Interviewer: A phenylalanine sits between an arginine and a glutamate in a loop of our target, a metal-dependent protein hydrolase from flowering plants. The binder is a nanobody, numbered sequentially along its chain.

The target sequence is: LWQWKLHLFELEQELKTDPLTKYVLYEDERSKGWRVQAVSVAPDRFESRKALPEKWRGMRDDELSKETGIPGCVFIHMSGFIGGNKTYEGALEMARAALKC

The starting nanobody is: QVQLQESGGGLVQAGGSLRLSCAASGTTIRNDHMGWYRQAPGKQREWVAGIFFLNEIRYADFVKGRFTISRDNAKNTVFLQMNSLKPEDTAVYYCNRITAETLDYGYPWGKGTQVTVSS

Modelled complex:
Amino acid sequence: LWQWKLHLFELEQELKTDPLTKYVLYEDERSKGWRVQAVSVAPDRFESRKALPEKWRGMRDDELSKETGIPGCVFIHMSGFIGGNKTYEGALEMARAALKC
Amino acid sequence: QVQLQESGGGLVQAGGSLRLSCAASGTTIRNDHMGWYRQAPGKQREWVAGIFFLNEIRYADFVKGRFTISRDNAKNTVFLQMNSLKPEDTAVYYCNRITAETLDYGYPWGKGTQVTVSS
Repeated sequence: LWQWKLHLFELEQELKTDPLTKYVLYEDERSKGWRVQAVSVAPDRFESRKALPEKWRGMRDDELSKETGIPGCVFIHMSGFIGGNKTYEGALEMARAALKC
Repeated sequence: QVQLQESGGGLVQAGGSLRLSCAASGTTIRNDHMGWYRQAPGKQREWVAGIFFLNEIRYADFVKGRFTISRDNAKNTVFLQMNSLKPEDTAVYYCNRITAETLDYGYPWGKGTQVTVSS
């Protein structure tokens, strides 16, 4: 996971991409669910390029799924750094919805 | 059974410093996403800082460079160095895992450690 960050930033510098990637999706080894994780502004910075929406932070399960309109939501952490869905498709929908906020 | 024990709080004047510790037993935390939270009287528990897998670090906006989270895997302990403390930082501080799973699949909350910052 950490090596992908180095390659992402190197490619972005080489390709001059715009808009920049805001989220990455990956499967969590413990739960087998899918995570949506905010990309940092730079490899050595602590700020997210686009934190997950404040209105969903701290919500879980059925409440979150109802609020987002996306089935299978597990959580969006208070930090806005990471969230989860039971499925890849759900995690992708969460990321797409977050981009529109 | 996993237990988290927070320590290092106390009474300190504004501008002062404290170092909080969170010792874990019954599990190893080296691969977990760990964080510090705080709860002031009459307020909801809020996230302060997080240290993630491979030591990725994030802070709440109100920290503004005053706090530093770190982890010592040999001691199975997470730390929060708090500098330039303000009265608004007065709260009970807790550590735990940084996922919504904390409520369902996280560790039991410890008793916390009281931080009191006087004017």

What kind of evidence do we have?

Designer: All structures and outcomes here are computed, with each model judged at its interface, and nothing is measured. Each mutant is compared with the parent sequence, the best design so far.

Interviewer: The starting nanobody has no reliable placement on the target, so its A100, in CDR3, has no known partners. Is complex formation favoured or disfavoured by A100L?

Designer: Neither; predicted formation is about the same. The larger side chain leaves the placement uncertain, and the parent sequence stays.

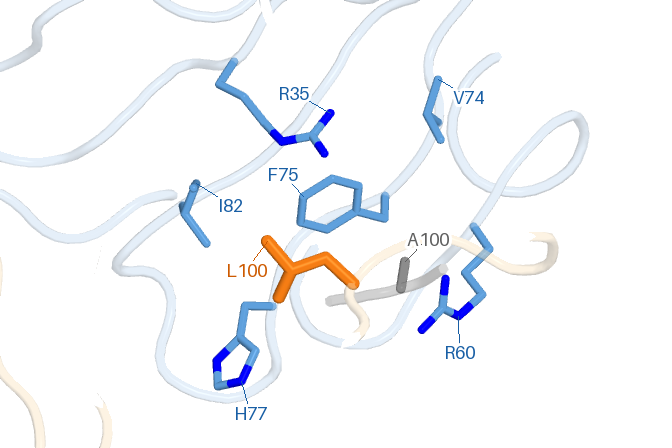
The binder's A100L near target R60, V74 and F75, with the old side chain gray, the new one orange and target residues blue. Dashes in these pictures mark polar contacts in a single prediction; the discussion ignores those that don't recur across predictions.

Interviewer: D32 in CDR1 and F52 in CDR2 also lack defined partners. Can a mutant with D32Y and F52M out-bind the parent sequence?

Designer: No, it falls short in the prediction. With no trustworthy model of the complex, contacts cannot say why.

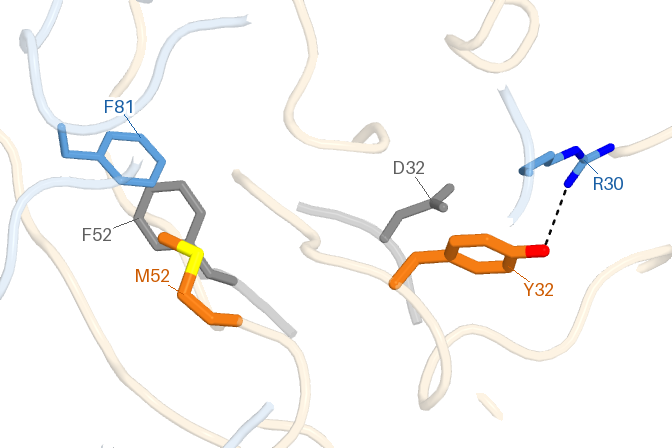
D32Y and F52M with target R30 and F81.

Interviewer: Are R58N and Y59R, at CDR2 positions with no assigned contacts yet, likely to strengthen binding?

Designer: No, the pair is predicted to weaken it. The arginine effectively moves one place along, and the nanobody remains unsettled.

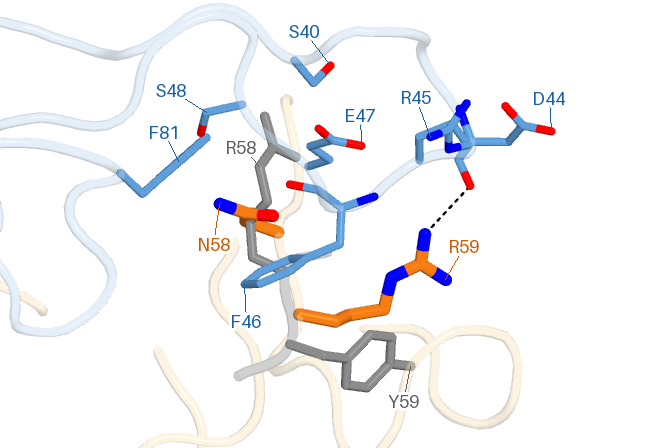
R58N and Y59R with target S40, F46 and F81.

Interviewer: Neighbouring I57 has no established partner either. After I57R and R58M, does the binder hold the target more or less avidly?

Designer: Less avidly, the model suggests. Again there is no dependable interface to interpret, and we keep the starting sequence.

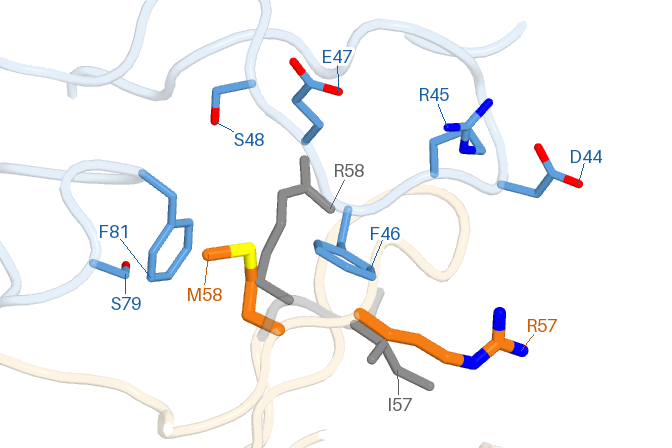
I57R and R58M with target R45, F46 and F81.

Interviewer: Suppose we introduce H33N in CDR1, where the histidine's contacts are unknown. What happens to binding?

Designer: Predicted binding increases, and a defined interface appears. N33 hydrogen-bonds to Y26 on a target strand. The compact amide may meet that tyrosine more comfortably than the histidine ring can. This mutant becomes the parent sequence.

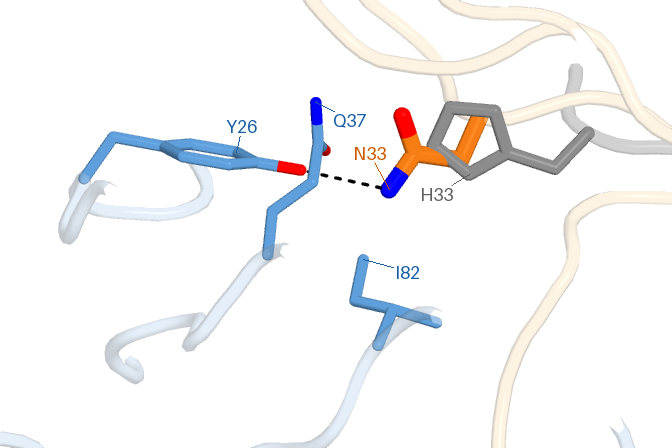
H33N with target Y26, Q37 and I82.

Interviewer: In CDR3, R97 forms a salt bridge with target D28, but lies against target R30 and near target R35. Does R97M favour or disfavour the complex?

Designer: It favours it, by the prediction, so we keep it. M97 still rests on target R30, and relief from like-charge repulsion probably outweighs the lost salt bridge. Elsewhere, binder Y37 gains a hydrogen bond to target H77 and binder R58 meets target S40. Binder A100 leaves target R60, and binder Y107 loses its hydrogen bond to target R30.

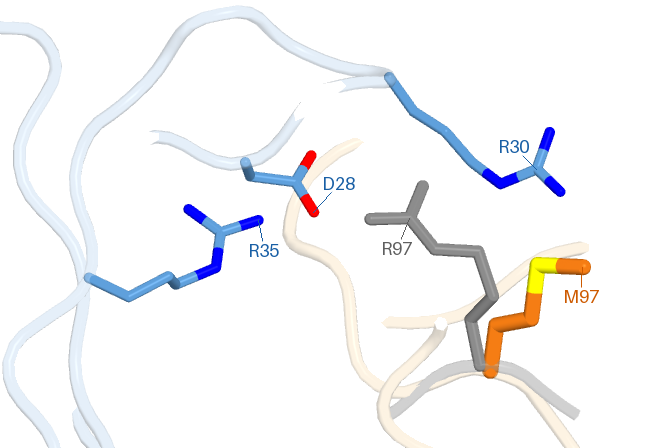
R97M with target D28, R30 and R35.

Interviewer: The binder's Y59 now lies against F46, that loop phenylalanine of the target. Can Y59R alone out-bind the parent sequence?

Designer: No, its computed binding falls short. R59 still touches F46, so lost contact is not the explanation. A long, charged side chain may be a poor fit there.

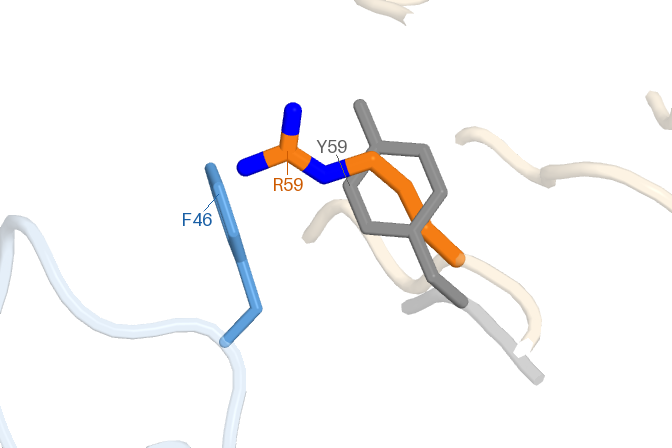
Y59R with target F46.

Interviewer: In CDR2, F53 rests on target Y26 and makes a backbone hydrogen bond with target Q37. E56 touches target F81 and K5, forming a salt bridge with the lysine. L103 in CDR3 has no persistent partner. Are F53Q, E56M and L103M likely to strengthen binding?

Designer: No, together they are expected to weaken it. Q53 stays on Y26 without the backbone bond, M56 keeps both neighbours without the salt bridge, and M103 reaches target R60. Either lost polar interaction could matter, but the swaps cannot be separated.

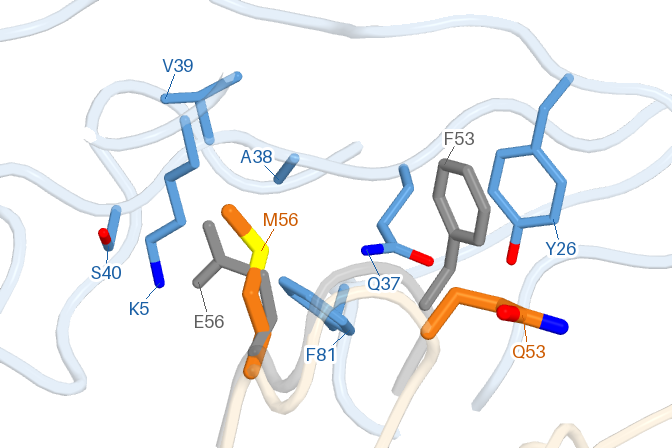
F53Q and E56M with target K5, Y26, Q37 and F81.

Interviewer: Take E56, with those same partners, alongside R58 and A100. R58 touches target S40, F46 and F81, and hydrogen-bonds to S48 and the backbone of A38 and F46. A100 sits on target V74 and F75. After E56M, R58A and A100P, is binding more or less avid?

Designer: More avid, it seems from the model, and all three carry forward. M56 lies on target V39 and F81, while A58 keeps only F81. P100 retains V74 and F75, adds target R35, and makes a backbone hydrogen bond with target R60. Nonpolar side chains plausibly suit these greasy patches, and proline may stiffen CDR3, but the credit belongs to the set.

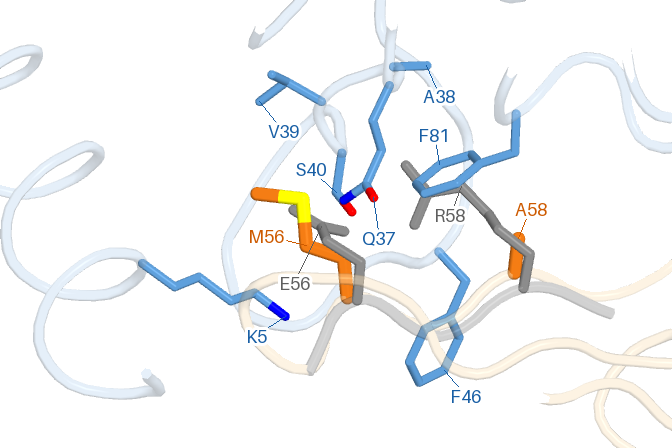
E56M and R58A with target V39, S40, F46 and F81.

Interviewer: I57 touches target F46, and L103 now meets target R60 and F75. What happens to binding with I57S and L103M?

Designer: It increases in the prediction, giving a new parent sequence. S57 stays against F46, M103 extends its reach to target G58 and H77, and binder F52 picks up target Q37. Flexible methionine may follow that surface better than leucine, though neither swap is isolated.

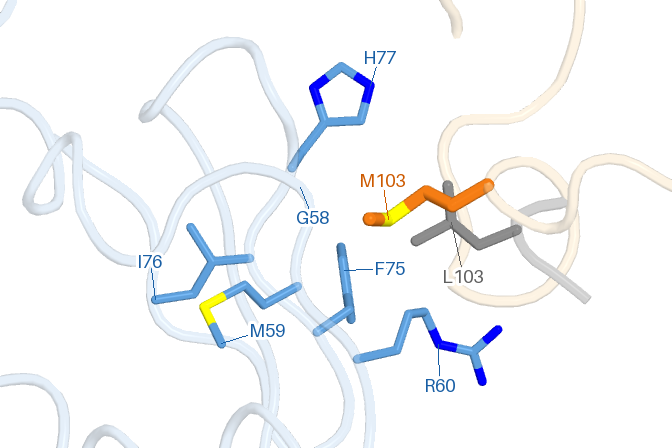
L103M with target G58, R60, F75 and H77.

Interviewer: With S57 against target F46, is complex formation favoured or disfavoured by S57T?

Designer: Strongly disfavoured, according to the model. T57 only grazes target F46 and F81. Binder Y37 loses its bond to target H77, W47 leaves target M78, and P100 loses its backbone bond to target R60. Meanwhile, binder M97 and Y107 regain target R30. The whole nanobody seems to shift. Bulk alone cannot explain that, since an earlier parent sequence accommodates isoleucine here.

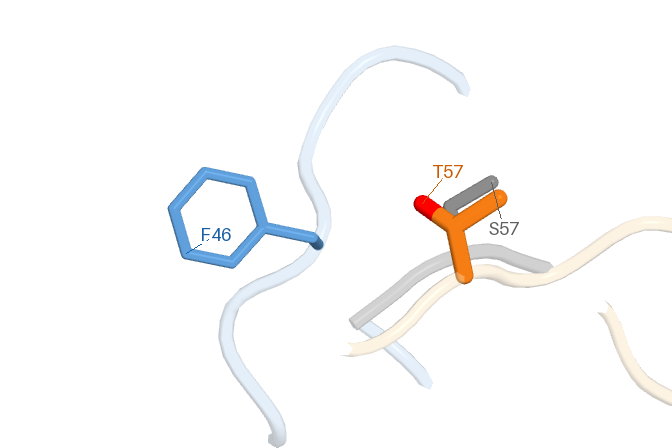
S57T with target F46.

Interviewer: The binder's own R30, in CDR1, has no lasting target contact, while Y59 rests on target F46. Can the mutant with R30K and Y59G out-bind the parent sequence?

Designer: Yes, it is predicted to, and both swaps stay. K30 also lacks a stable partner, and G59 hardly meets F46. However, the binder's framework residues A49, V63 and I69 now pack against that ring. Removing the side chain may open a hydrophobic pocket that tyrosine or arginine would obstruct, although K30 could contribute too.

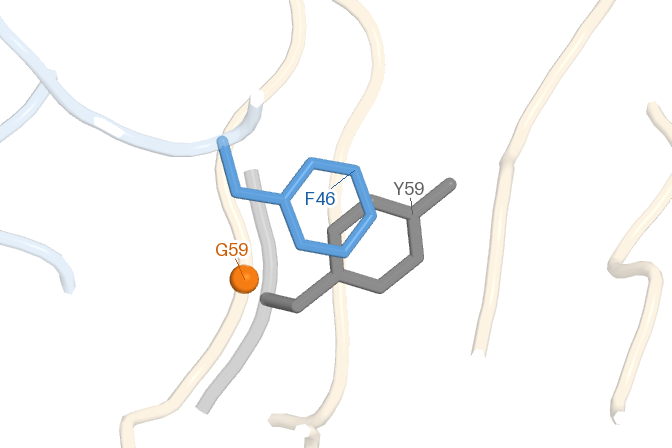
Y59G with target F46.

Interviewer: P100 sits on target V74 and F75, with its backbone bonded to target R60. Is P100S likely to strengthen binding?

Designer: No, it is predicted to weaken it greatly. S100 keeps only F75. Binder T28 loses its backbone bond to target R30, Y37 its bond to target H77, and M103 its contact with target G58, while M97 and Y107 return to target R30. Serine probably supplies neither proline's rigidity nor its nonpolar surface.

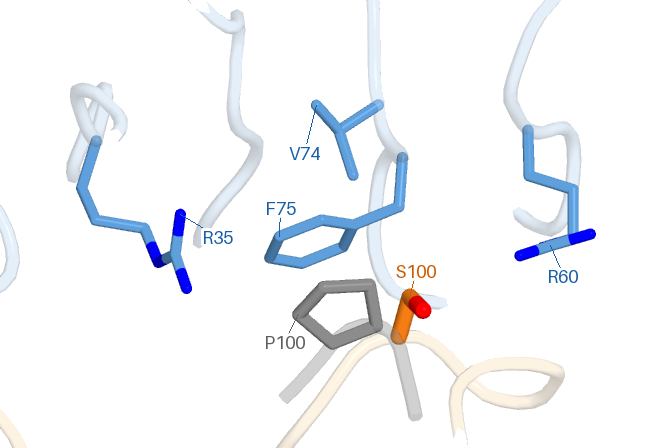
P100S with target R60, V74 and F75.

Interviewer: D32 lies against target R30 in a salt bridge, and I98 in CDR3 touches target H77. After D32F and I98E, does the binder hold on more or less avidly?

Designer: Far less avidly, the prediction says. F32 touches R30 but cannot pair with its charge, and E98 finds no regular partner. The binder's T28 and Y37 hydrogen bonds disappear, and M56 leaves target F81. Losing a charge pair and replacing nonpolar packing with a carboxylate could each be costly.

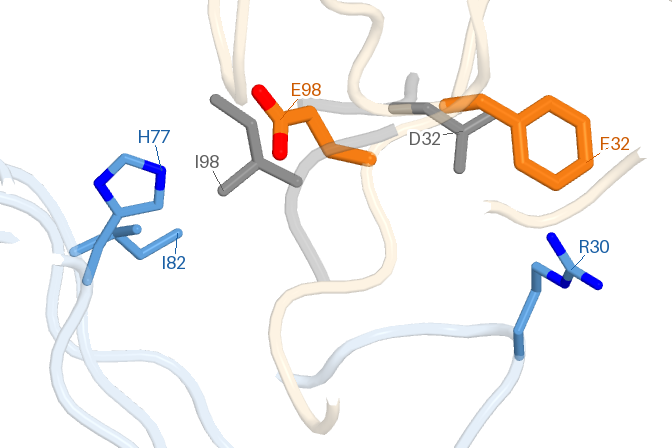
D32F and I98E with target R30 and H77.

Interviewer: M56 covers target V39 and F81, and P100 holds target R60, V74 and F75. Suppose we introduce M56Y and P100V. What happens?

Designer: Predicted binding drops sharply, and the nanobody no longer has a credible placement. Tyrosine might crowd its patch and valine might loosen CDR3, but there are no reliable contacts to check either idea.

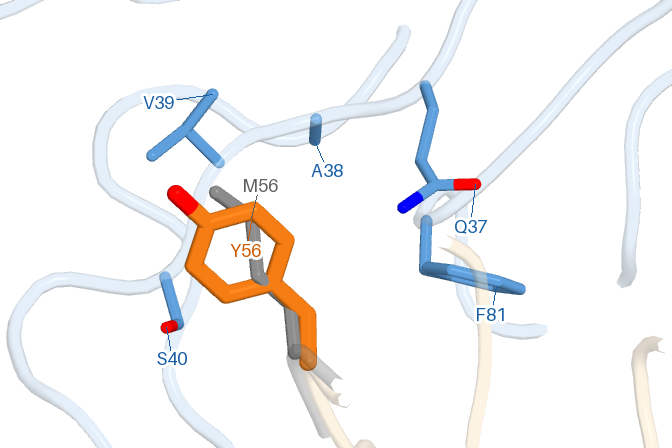
M56Y with target V39, S40 and F81.

Interviewer: I98 rests on target H77. Does I98L favour or disfavour the complex?

Designer: It heavily disfavours it in the model. L98 just brushes H77. Binder Y37 loses its bond to that histidine, P100 leaves target V74, and M103 leaves target G58, while M97 and Y107 again engage target R30. Leucine matches isoleucine in size, so side-chain shape probably matters here.

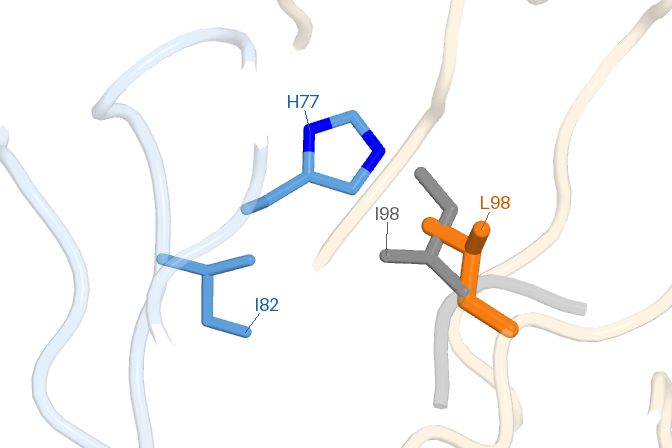
I98L with target H77 and I82.

Interviewer: Which design comes out best overall?

Designer: The one carrying R30K, H33N, E56M, I57S, R58A, Y59G, R97M, A100P and L103M. Its predicted binding is far better than the start's, and its modelled interface is confident.

Its sequence is: QVQLQESGGGLVQAGGSLRLSCAASGTTIKNDNMGWYRQAPGKQREWVAGIFFLNMSAGADFVKGRFTISRDNAKNTVFLQMNSLKPEDTAVYYCNMITPETMDYGYPWGKGTQVTVSS

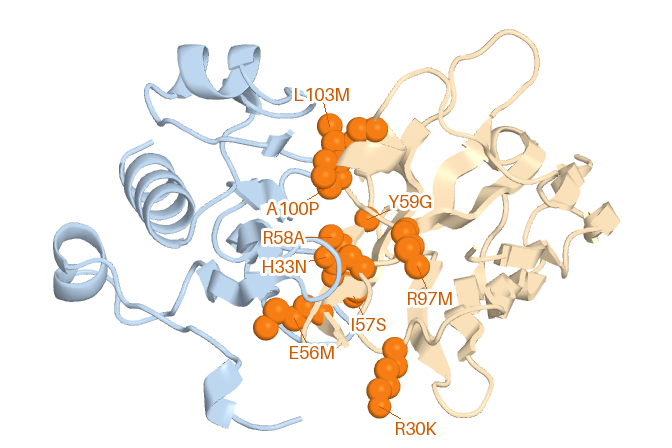
The final complex, with the target pale blue, the binder pale orange and side chains that differ from the start as orange spheres.

Interviewer: What does this target want from a binder?

Designer: The predictions favour room for target F46, with small residues at binder positions 57 and 59 and the nonpolar A49, V63 and I69 around the ring. Target F81 takes hydrophobic packing from binder F52, M56 and A58. Across target V74, F75 and H77, the models favour isoleucine at 98, proline at 100 and methionine at 103, with framework W47 and Y37 also meeting the histidine.

Polar partners complete the predicted interface. Binder N33 hydrogen-bonds to target Y26, beside the aromatic F53, and the acidic D32 and D104 pair with target R30 and R60.

The predictions argue against arginine at 97, near the target's own arginines, and against arginine at 59 or serine at 100. Even conservative swaps need care, since threonine at 57 and leucine at 98 each bring a large predicted loss.